The binder in this run covers a patch of the ribosomal protein L7Ae from Lutispora thermophila made up of a helix, the strand beside it and part of the helix near the C-terminus. The patch mixes charged and polar side chains with hydrophobic ones. The binder is a nanobody, and it meets this surface mainly through its CDR2 and CDR3 loops.

Target sequence: MLGMAYKAGQVVTGEDTTRNAIRKNRVKLLIIAEDASDNTKKRFINSSVYYNVPYVICLTKIEMSRSLGQKIRSVAGIIDEGIAKYLMNLVENCV

Starting nanobody: QVQLVESGGGSVQAGGSLRLSCAASGSDFSRYIMGWYRQAPGKQRELVAAIIDPDTTNYADFVKGRFTISRDNAKNTVYLQMNSLKPEDTAVYYCKAIDLYRGPLAGRYNYWGQGTQVTVSS

A model of the two together, with the target as the first chain:
Amino acid sequence: MLGMAYKAGQVVTGEDTTRNAIRKNRVKLLIIAEDASDNTKKRFINSSVYYNVPYVICLTKIEMSRSLGQKIRSVAGIIDEGIAKYLMNLVENCV
Amino acid sequence: QVQLVESGGGSVQAGGSLRLSCAASGSDFSRYIMGWYRQAPGKQRELVAAIIDPDTTNYADFVKGRFTISRDNAKNTVYLQMNSLKPEDTAVYYCKAIDLYRGPLAGRYNYWGQGTQVTVSS
Repeated sequence: MLGMAYKAGQVVTGEDTTRNAIRKNRVKLLIIAEDASDNTKKRFINSSVYYNVPYVICLTKIEMSRSLGQKIRSVAGIIDEGIAKYLMNLVENCV
Repeated sequence: QVQLVESGGGSVQAGGSLRLSCAASGSDFSRYIMGWYRQAPGKQRELVAAIIDPDTTNYADFVKGRFTISRDNAKNTVYLQMNSLKPEDTAVYYCKAIDLYRGPLAGRYNYWGQGTQVTVSS
């Protein structure tokens, strides 16, 4: 699911890119890696609460990179609202 | 599941202080991000302050250093110290708990208190 959404341009990755997308209200769901650093988690959680963006702490950095076909990533921002809603219903088991 | 009860609201003159408390019942208080929101008549509910831990807080711009959020995990309680109160701070203040791992997912993992009235007279 995540890799297909990424290839369709419906997911942003990378800390700077994702942070900018959150500030511009483009992100409908933020995924923060379970093994992201404490500083990364705190920064993105603070931004998510401030901008009222739903988030989950889910997937390891390795699992995220394999899903995206990319370098190791700590965060992913879902741009598409429909995909975000679908994923929100599925992430009950991520924690 | 968590239940939240606010207290400490009331009437005060401009320039005065109030301390709001929010007692949480339920398991694992430390798992939650705690926040204070307010709603004045005819306005939308707005963030006042939120806290993850003592080193990780955020405040709305209008607070300008007048309010301090804190939490005591041993007492399952979050506080809002409100100093230098102004008439425009008059509102119902709500406590909110957000699941740290699931954030505000469509309301399913966040919980609201019933609110406490704060009234600031000129």

Residues are numbered sequentially along each chain, not by an antibody scheme. Nothing here is measured in a lab: every structure and every outcome is computed. Each mutant is built on the best design so far, called the working design, and compared with it.

## L100Y

Does L100Y, in CDR3, improve binding to the target?

Prediction: Yes, by a large margin. The binder's L100 makes a backbone hydrogen bond to Y55 on the target's strand. Tyrosine keeps that bond and also rests against the target's I45 and I57, so its ring probably covers hydrophobic surface between helix and strand that leucine leaves open. Elsewhere, the binder's L47 and I52 gain contacts with the target's V49 and K42 respectively, while its Y109 loses a hydrogen bond to the target's E92. L100Y joins the working design.

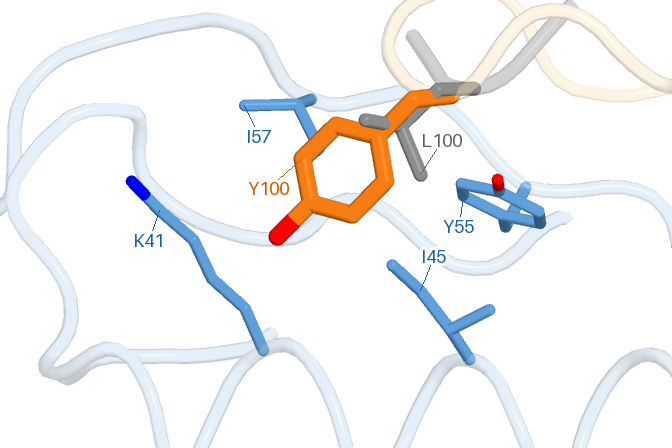
L100Y beside the target's K41, I45, Y55 and I57, with the old side chain in gray, the new one in orange and target residues in blue. Dashes in these pictures mark polar contacts in a single prediction; the text goes by what most predictions agree on, which may be fewer bonds.

## Y100N

Does Y100N strengthen binding?

Prediction: No, binding gets much weaker. With asparagine, the model cannot place the binder with confidence. A small polar amide is probably a poor substitute for a ring lying on the target's I45 and I57.

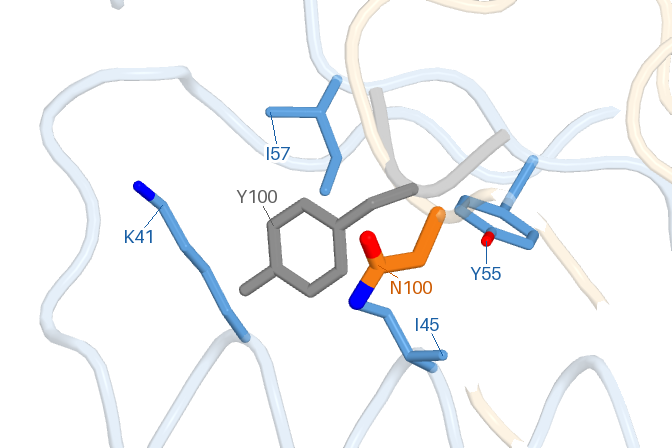
Y100N with the target's K41, I45, Y55 and I57.

## L105P

Where does the CDR3 mutant L105P land relative to the working design?

Prediction: Below it. The binder's L105 sits against the target's M88. Proline holds no lasting contact, and the binder adopts a different pose. Either the lost hydrophobic contact or proline's constraint on the loop could be responsible.

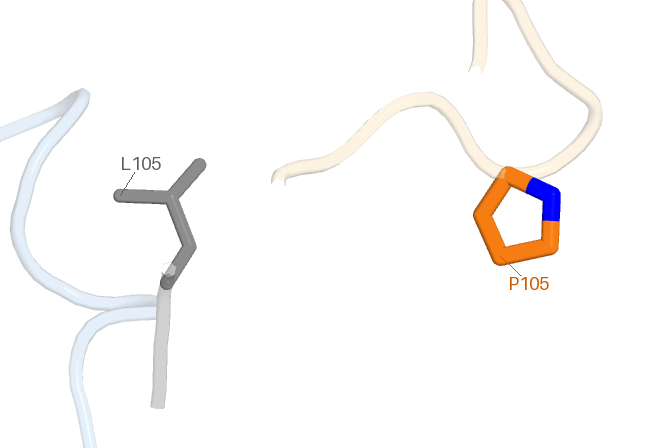
L105P, with the old binder laid onto the new pose and no target residue near enough to draw.

## Y101V

Does Y101V, in CDR3, reduce binding?

Prediction: Yes, sharply. The binder's Y101 forms a backbone-to-backbone hydrogen bond with the target's I57 and also packs against that residue. Valine preserves the bond but loses the packing, which suggests that the backbone pairing needs support from a large side chain.

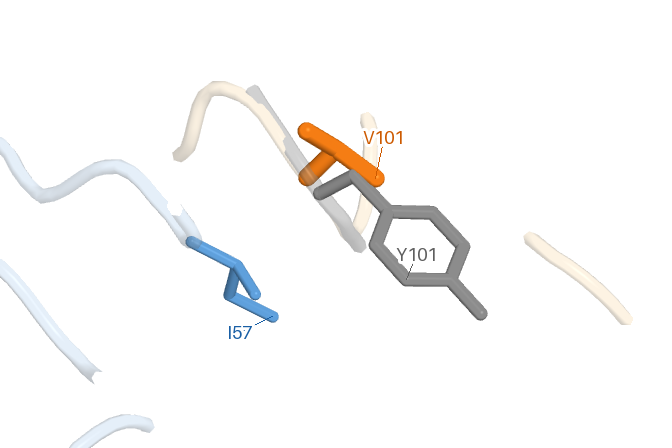
Y101V next to the target's I57.

## I52S

Would I52S, in CDR2, make binding worse or better?

Prediction: Worse. The binder's I52 lies against K42 and I45 on the target's helix. Serine instead hydrogen bonds to the target's N46 and touches V49. The pose shifts, and the salt bridge from the binder's D53 to the target's K42 disappears. New contacts form around the target's V49 and Y50, but they apparently cannot replace the original fit.

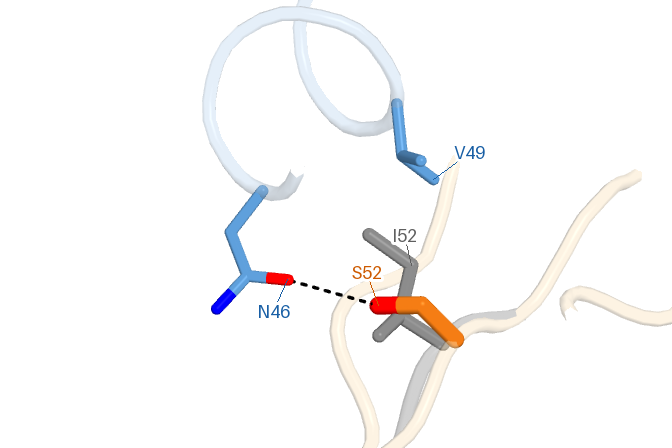
I52S with the target's N46 and V49, the old binder laid onto the new pose.

## R102V

Is binding improved by R102V, in CDR3?

Prediction: No, it declines steeply, and no reliable pose emerges. The binder's R102 only grazes the target's Y55, V56 and V95, so its contacts do little to explain a loss this large.

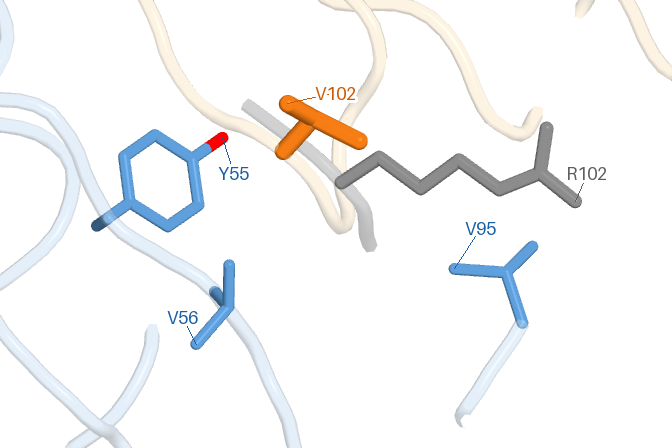
R102V near the target's Y55, V56 and V95.

## R108N

Does R108N, further along CDR3, strengthen binding?

Prediction: No, binding stays about the same. The binder's R108 packs against the target's E92 and forms a salt bridge with it, whereas asparagine hardly reaches it. That charge pair seems to contribute little, as is common for salt bridges exposed to water. The working design keeps R108.

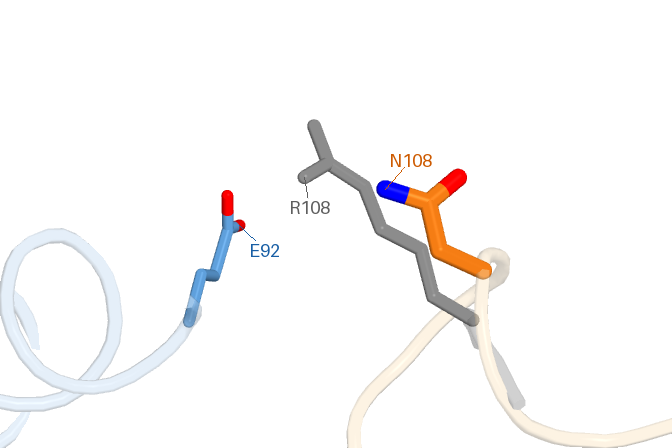
R108N beside the target's E92.

## Y100E

Where does Y100E land against the working design?

Prediction: Far below it. As with asparagine, the model finds no pose it can trust. Glutamate would put a charge where the ring meets the target's I45 and I57. Together, the mutants at this position point to a need for a large, mostly nonpolar surface.

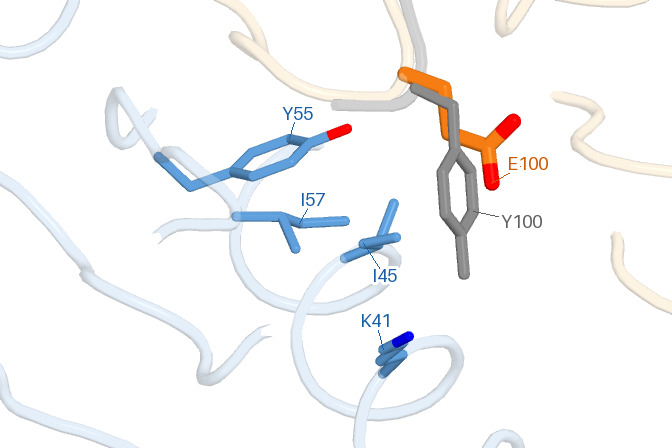
Y100E with the target's K41, I45, Y55 and I57.

## R102S

Does R102S reduce binding?

Prediction: Yes, greatly. Serine, like valine, leaves the binder without a dependable pose. Since a polar and a nonpolar replacement both fare badly, arginine's length or charge may matter in ways its light contact with the target does not reveal.

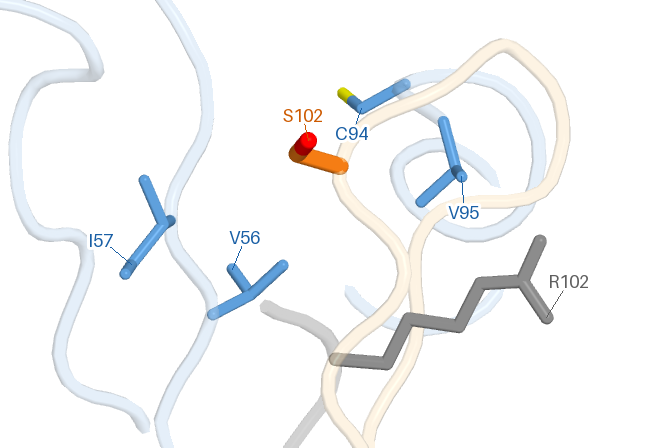
R102S laid onto the earlier design's pose, with the target's V56, I57, C94 and V95.

## G103L

Would G103L, in CDR3, make this a worse binder or a better one?

Prediction: Much worse. The binder's G103 just brushes the target's Y55, yet with leucine there the complex has no convincing pose. Glycine fits tight spaces and allows backbone angles that other residues resist, and the loop may depend on either property.

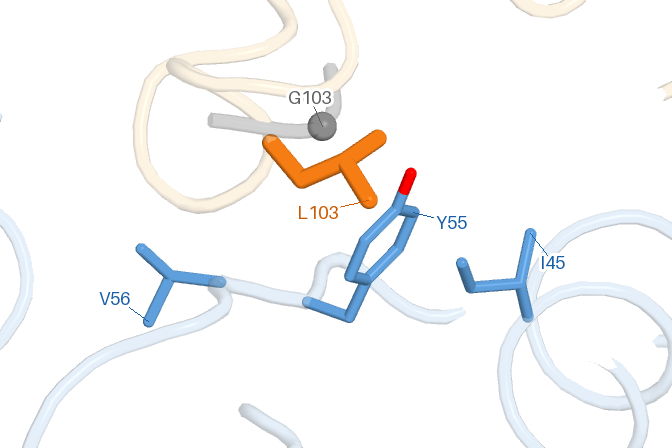
G103L laid onto the earlier design's pose, with the target's I45, Y55 and V56.

## T56I

Does T56I, in CDR2, improve on the working design?

Prediction: No, binding declines a great deal. The binder's T56 rests on the target's K42. Isoleucine keeps that contact and adds the target's N46, which the binder's I52 now touches too. These contacts do not account for the drop, and they show that more contact need not mean a better design.

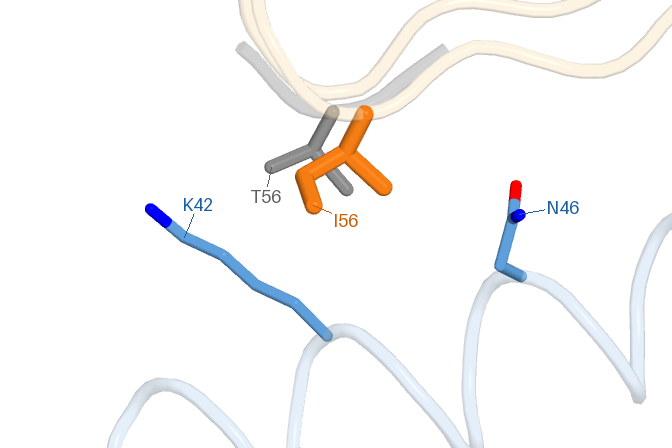
T56I against the target's K42 and N46.

## T56W

Does T56W strengthen binding?

Prediction: Yes, it does. Where threonine meets only the target's K42, tryptophan spreads across N39, K42 and R43. The binder's T57 also gains a backbone hydrogen bond to the target's N46. A broad aromatic face suits the long side chains of lysine and arginine, which may be why it helps where isoleucine does not. T56W joins L100Y in the working design.

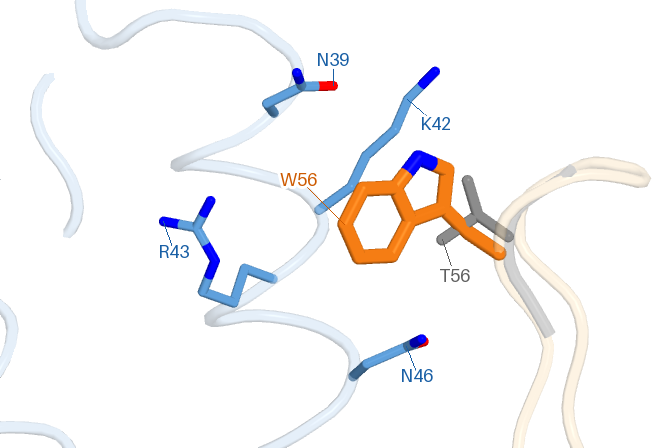
T56W with the target's N39, K42, R43 and N46.

## D99I

Where does the CDR3 mutant D99I land relative to the working design?

Prediction: Far below it. The binder's D99 makes only glancing contact with the target's Y55. Isoleucine keeps no stable contact, and the binder docks differently. The aspartate may help shape CDR3, though its target contacts cannot establish that.

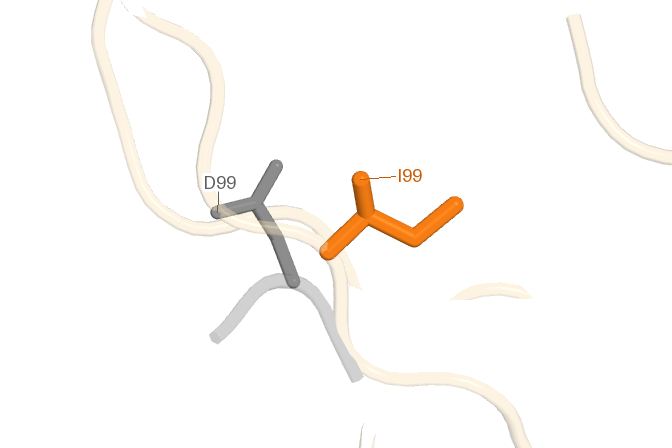
D99I, with the old binder laid onto the new pose and no target residue within drawing range.

## D53E

Does D53E, in CDR2, reduce binding?

Prediction: Yes, severely. The binder's D53 forms a salt bridge with the target's K42. Glutamate has the same charge and is one carbon longer, yet it makes no consistent contact. The binder's D55 and W56 pick up new contacts, while its I33 and I52 lose packing. The site appears to be sensitive to reach as well as charge.

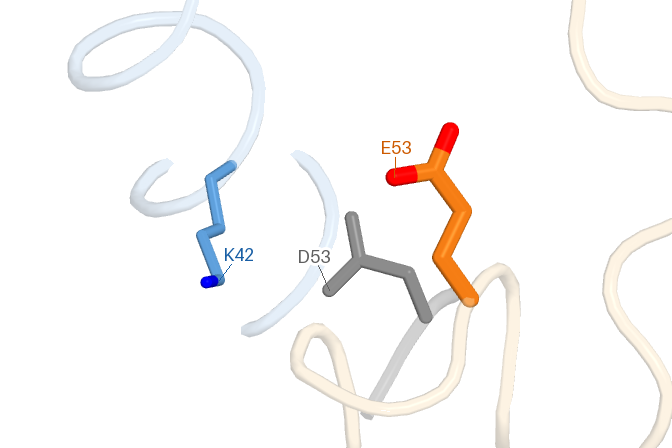
D53E near the target's K42.

## Y109A

Would Y109A, in CDR3, leave binding worse or better?

Prediction: Far worse. The binder's Y109 scarcely touches the target's E92, and alanine loses even that. Further away, the binder's T57 loses its hydrogen bond to the target's N46, and its R102 comes off the target's V95. Such distant effects suggest that the ring supports the binder's own structure.

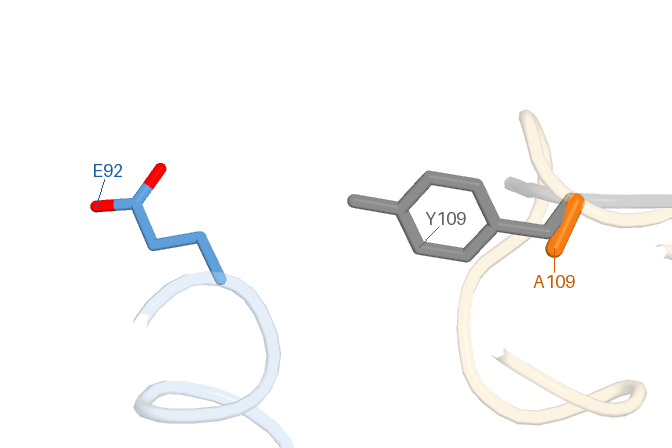
Y109A near the target's E92.

## Y109H

Does Y109H bring improved binding?

Prediction: No, binding is on a par. Histidine turns tyrosine's faint contact with the target's E92 into a hydrogen bond, with no clear benefit. Set beside alanine, this suggests that having a ring matters more than bonding to E92. The working design keeps Y109.

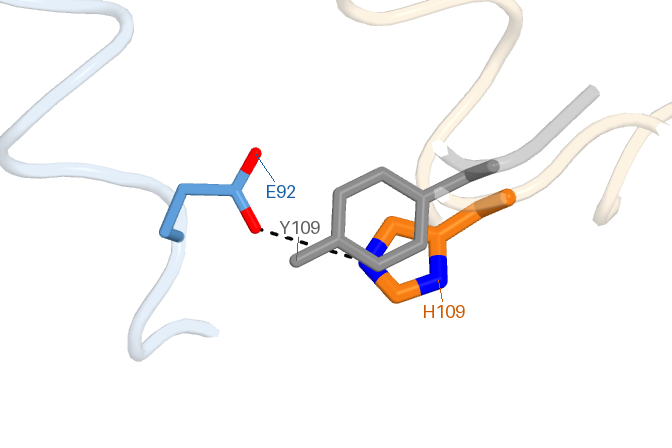
Y109H beside the target's E92.

## W56L

Does W56L strengthen binding?

Prediction: No, binding gets far weaker. Leucine retains the target's K42 but gives up N39 and R43. The binder's T57 also loses its bond to the target's N46, and its I33 and I52 lose some packing. With isoleucine and leucine both doing poorly, tryptophan's advantage probably comes from its wide, flat ring and not from hydrophobicity alone.

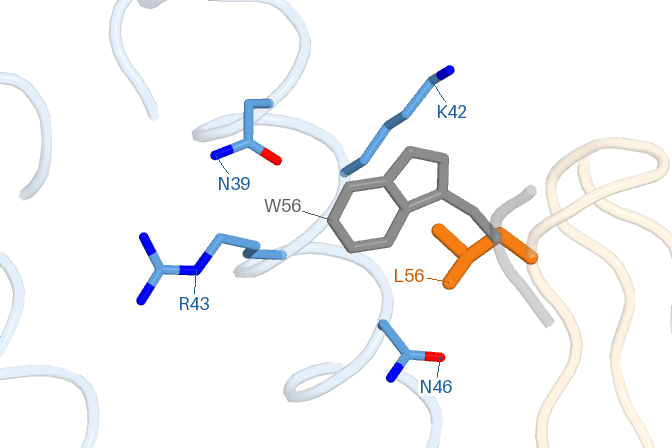
W56L with the target's N39, K42, R43 and N46.

## P104L

Where does the CDR3 mutant P104L land against the working design?

Prediction: Above it. The binder's P104 lies on the target's P54 and Y55. Leucine instead reaches the target's V49, N52 and V53, where the helix leads into the strand. The binder's D99 and G103 gain backbone hydrogen bonds with the target's Y55, and its I98 meets the target's V49, although I33 and L105 each give up some packing. Replacing proline may let the loop settle more closely along the strand. P104L is carried forward.

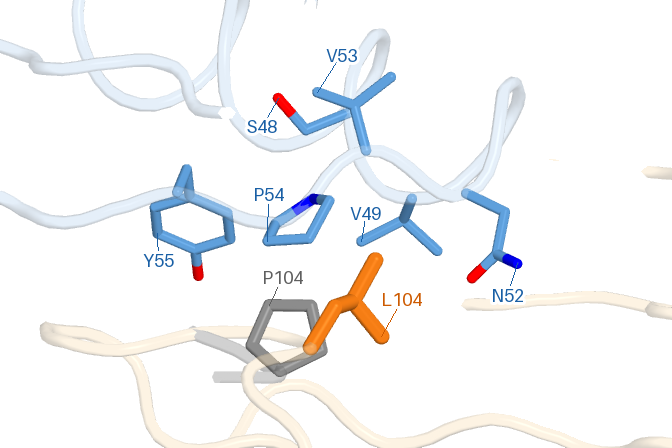
P104L among the target's S48, V49, N52, V53, P54 and Y55.

## The final design

The best design overall is T56W/L100Y/P104L. It has a confidently modelled interface and is predicted to bind far better than the starting nanobody.

Final sequence: QVQLVESGGGSVQAGGSLRLSCAASGSDFSRYIMGWYRQAPGKQRELVAAIIDPDWTNYADFVKGRFTISRDNAKNTVYLQMNSLKPEDTAVYYCKAIDYYRGLLAGRYNYWGQGTQVTVSS

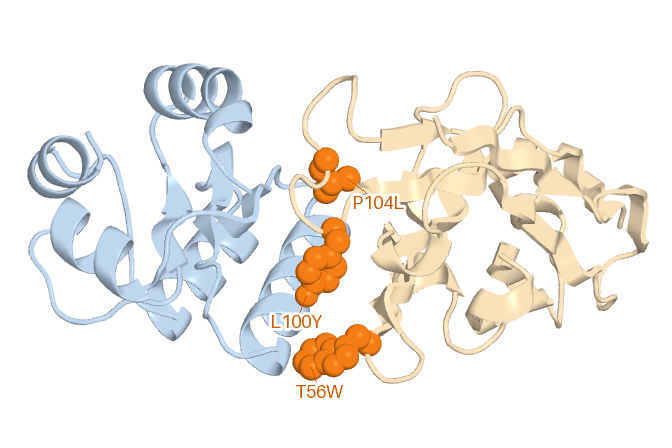
The whole final complex, with the target in pale blue, the binder in pale orange and the side chains that differ from the start as orange spheres.

## What this target wants

Along the target's strand, the predictions favor a CDR3 that hydrogen bonds to Y55 and I57 through its backbone and covers the nearby hydrophobic surface. That means tyrosine at binder position 100 over the target's I45 and I57, tyrosine at 101 against I57, leucine at 104 by V49 and V53, and leucine at 105 on M88.

On the target's first-mentioned helix, the one bearing K42, they favor isoleucine at binder position 52 against K42 and I45, a short acidic side chain at 53 paired with K42, and tryptophan at 56 across N39, K42 and R43. Polar contacts to the target's E92 seem to matter little.

The predictions argue against small polar or acidic residues at binder position 100, serine at 52, glutamate at 53, isoleucine or leucine at 56, valine at 101 and proline at 105. They also favor keeping the binder's D99, R102, G103 and a ring at 109, because even residues that hardly touch the target can be costly to replace.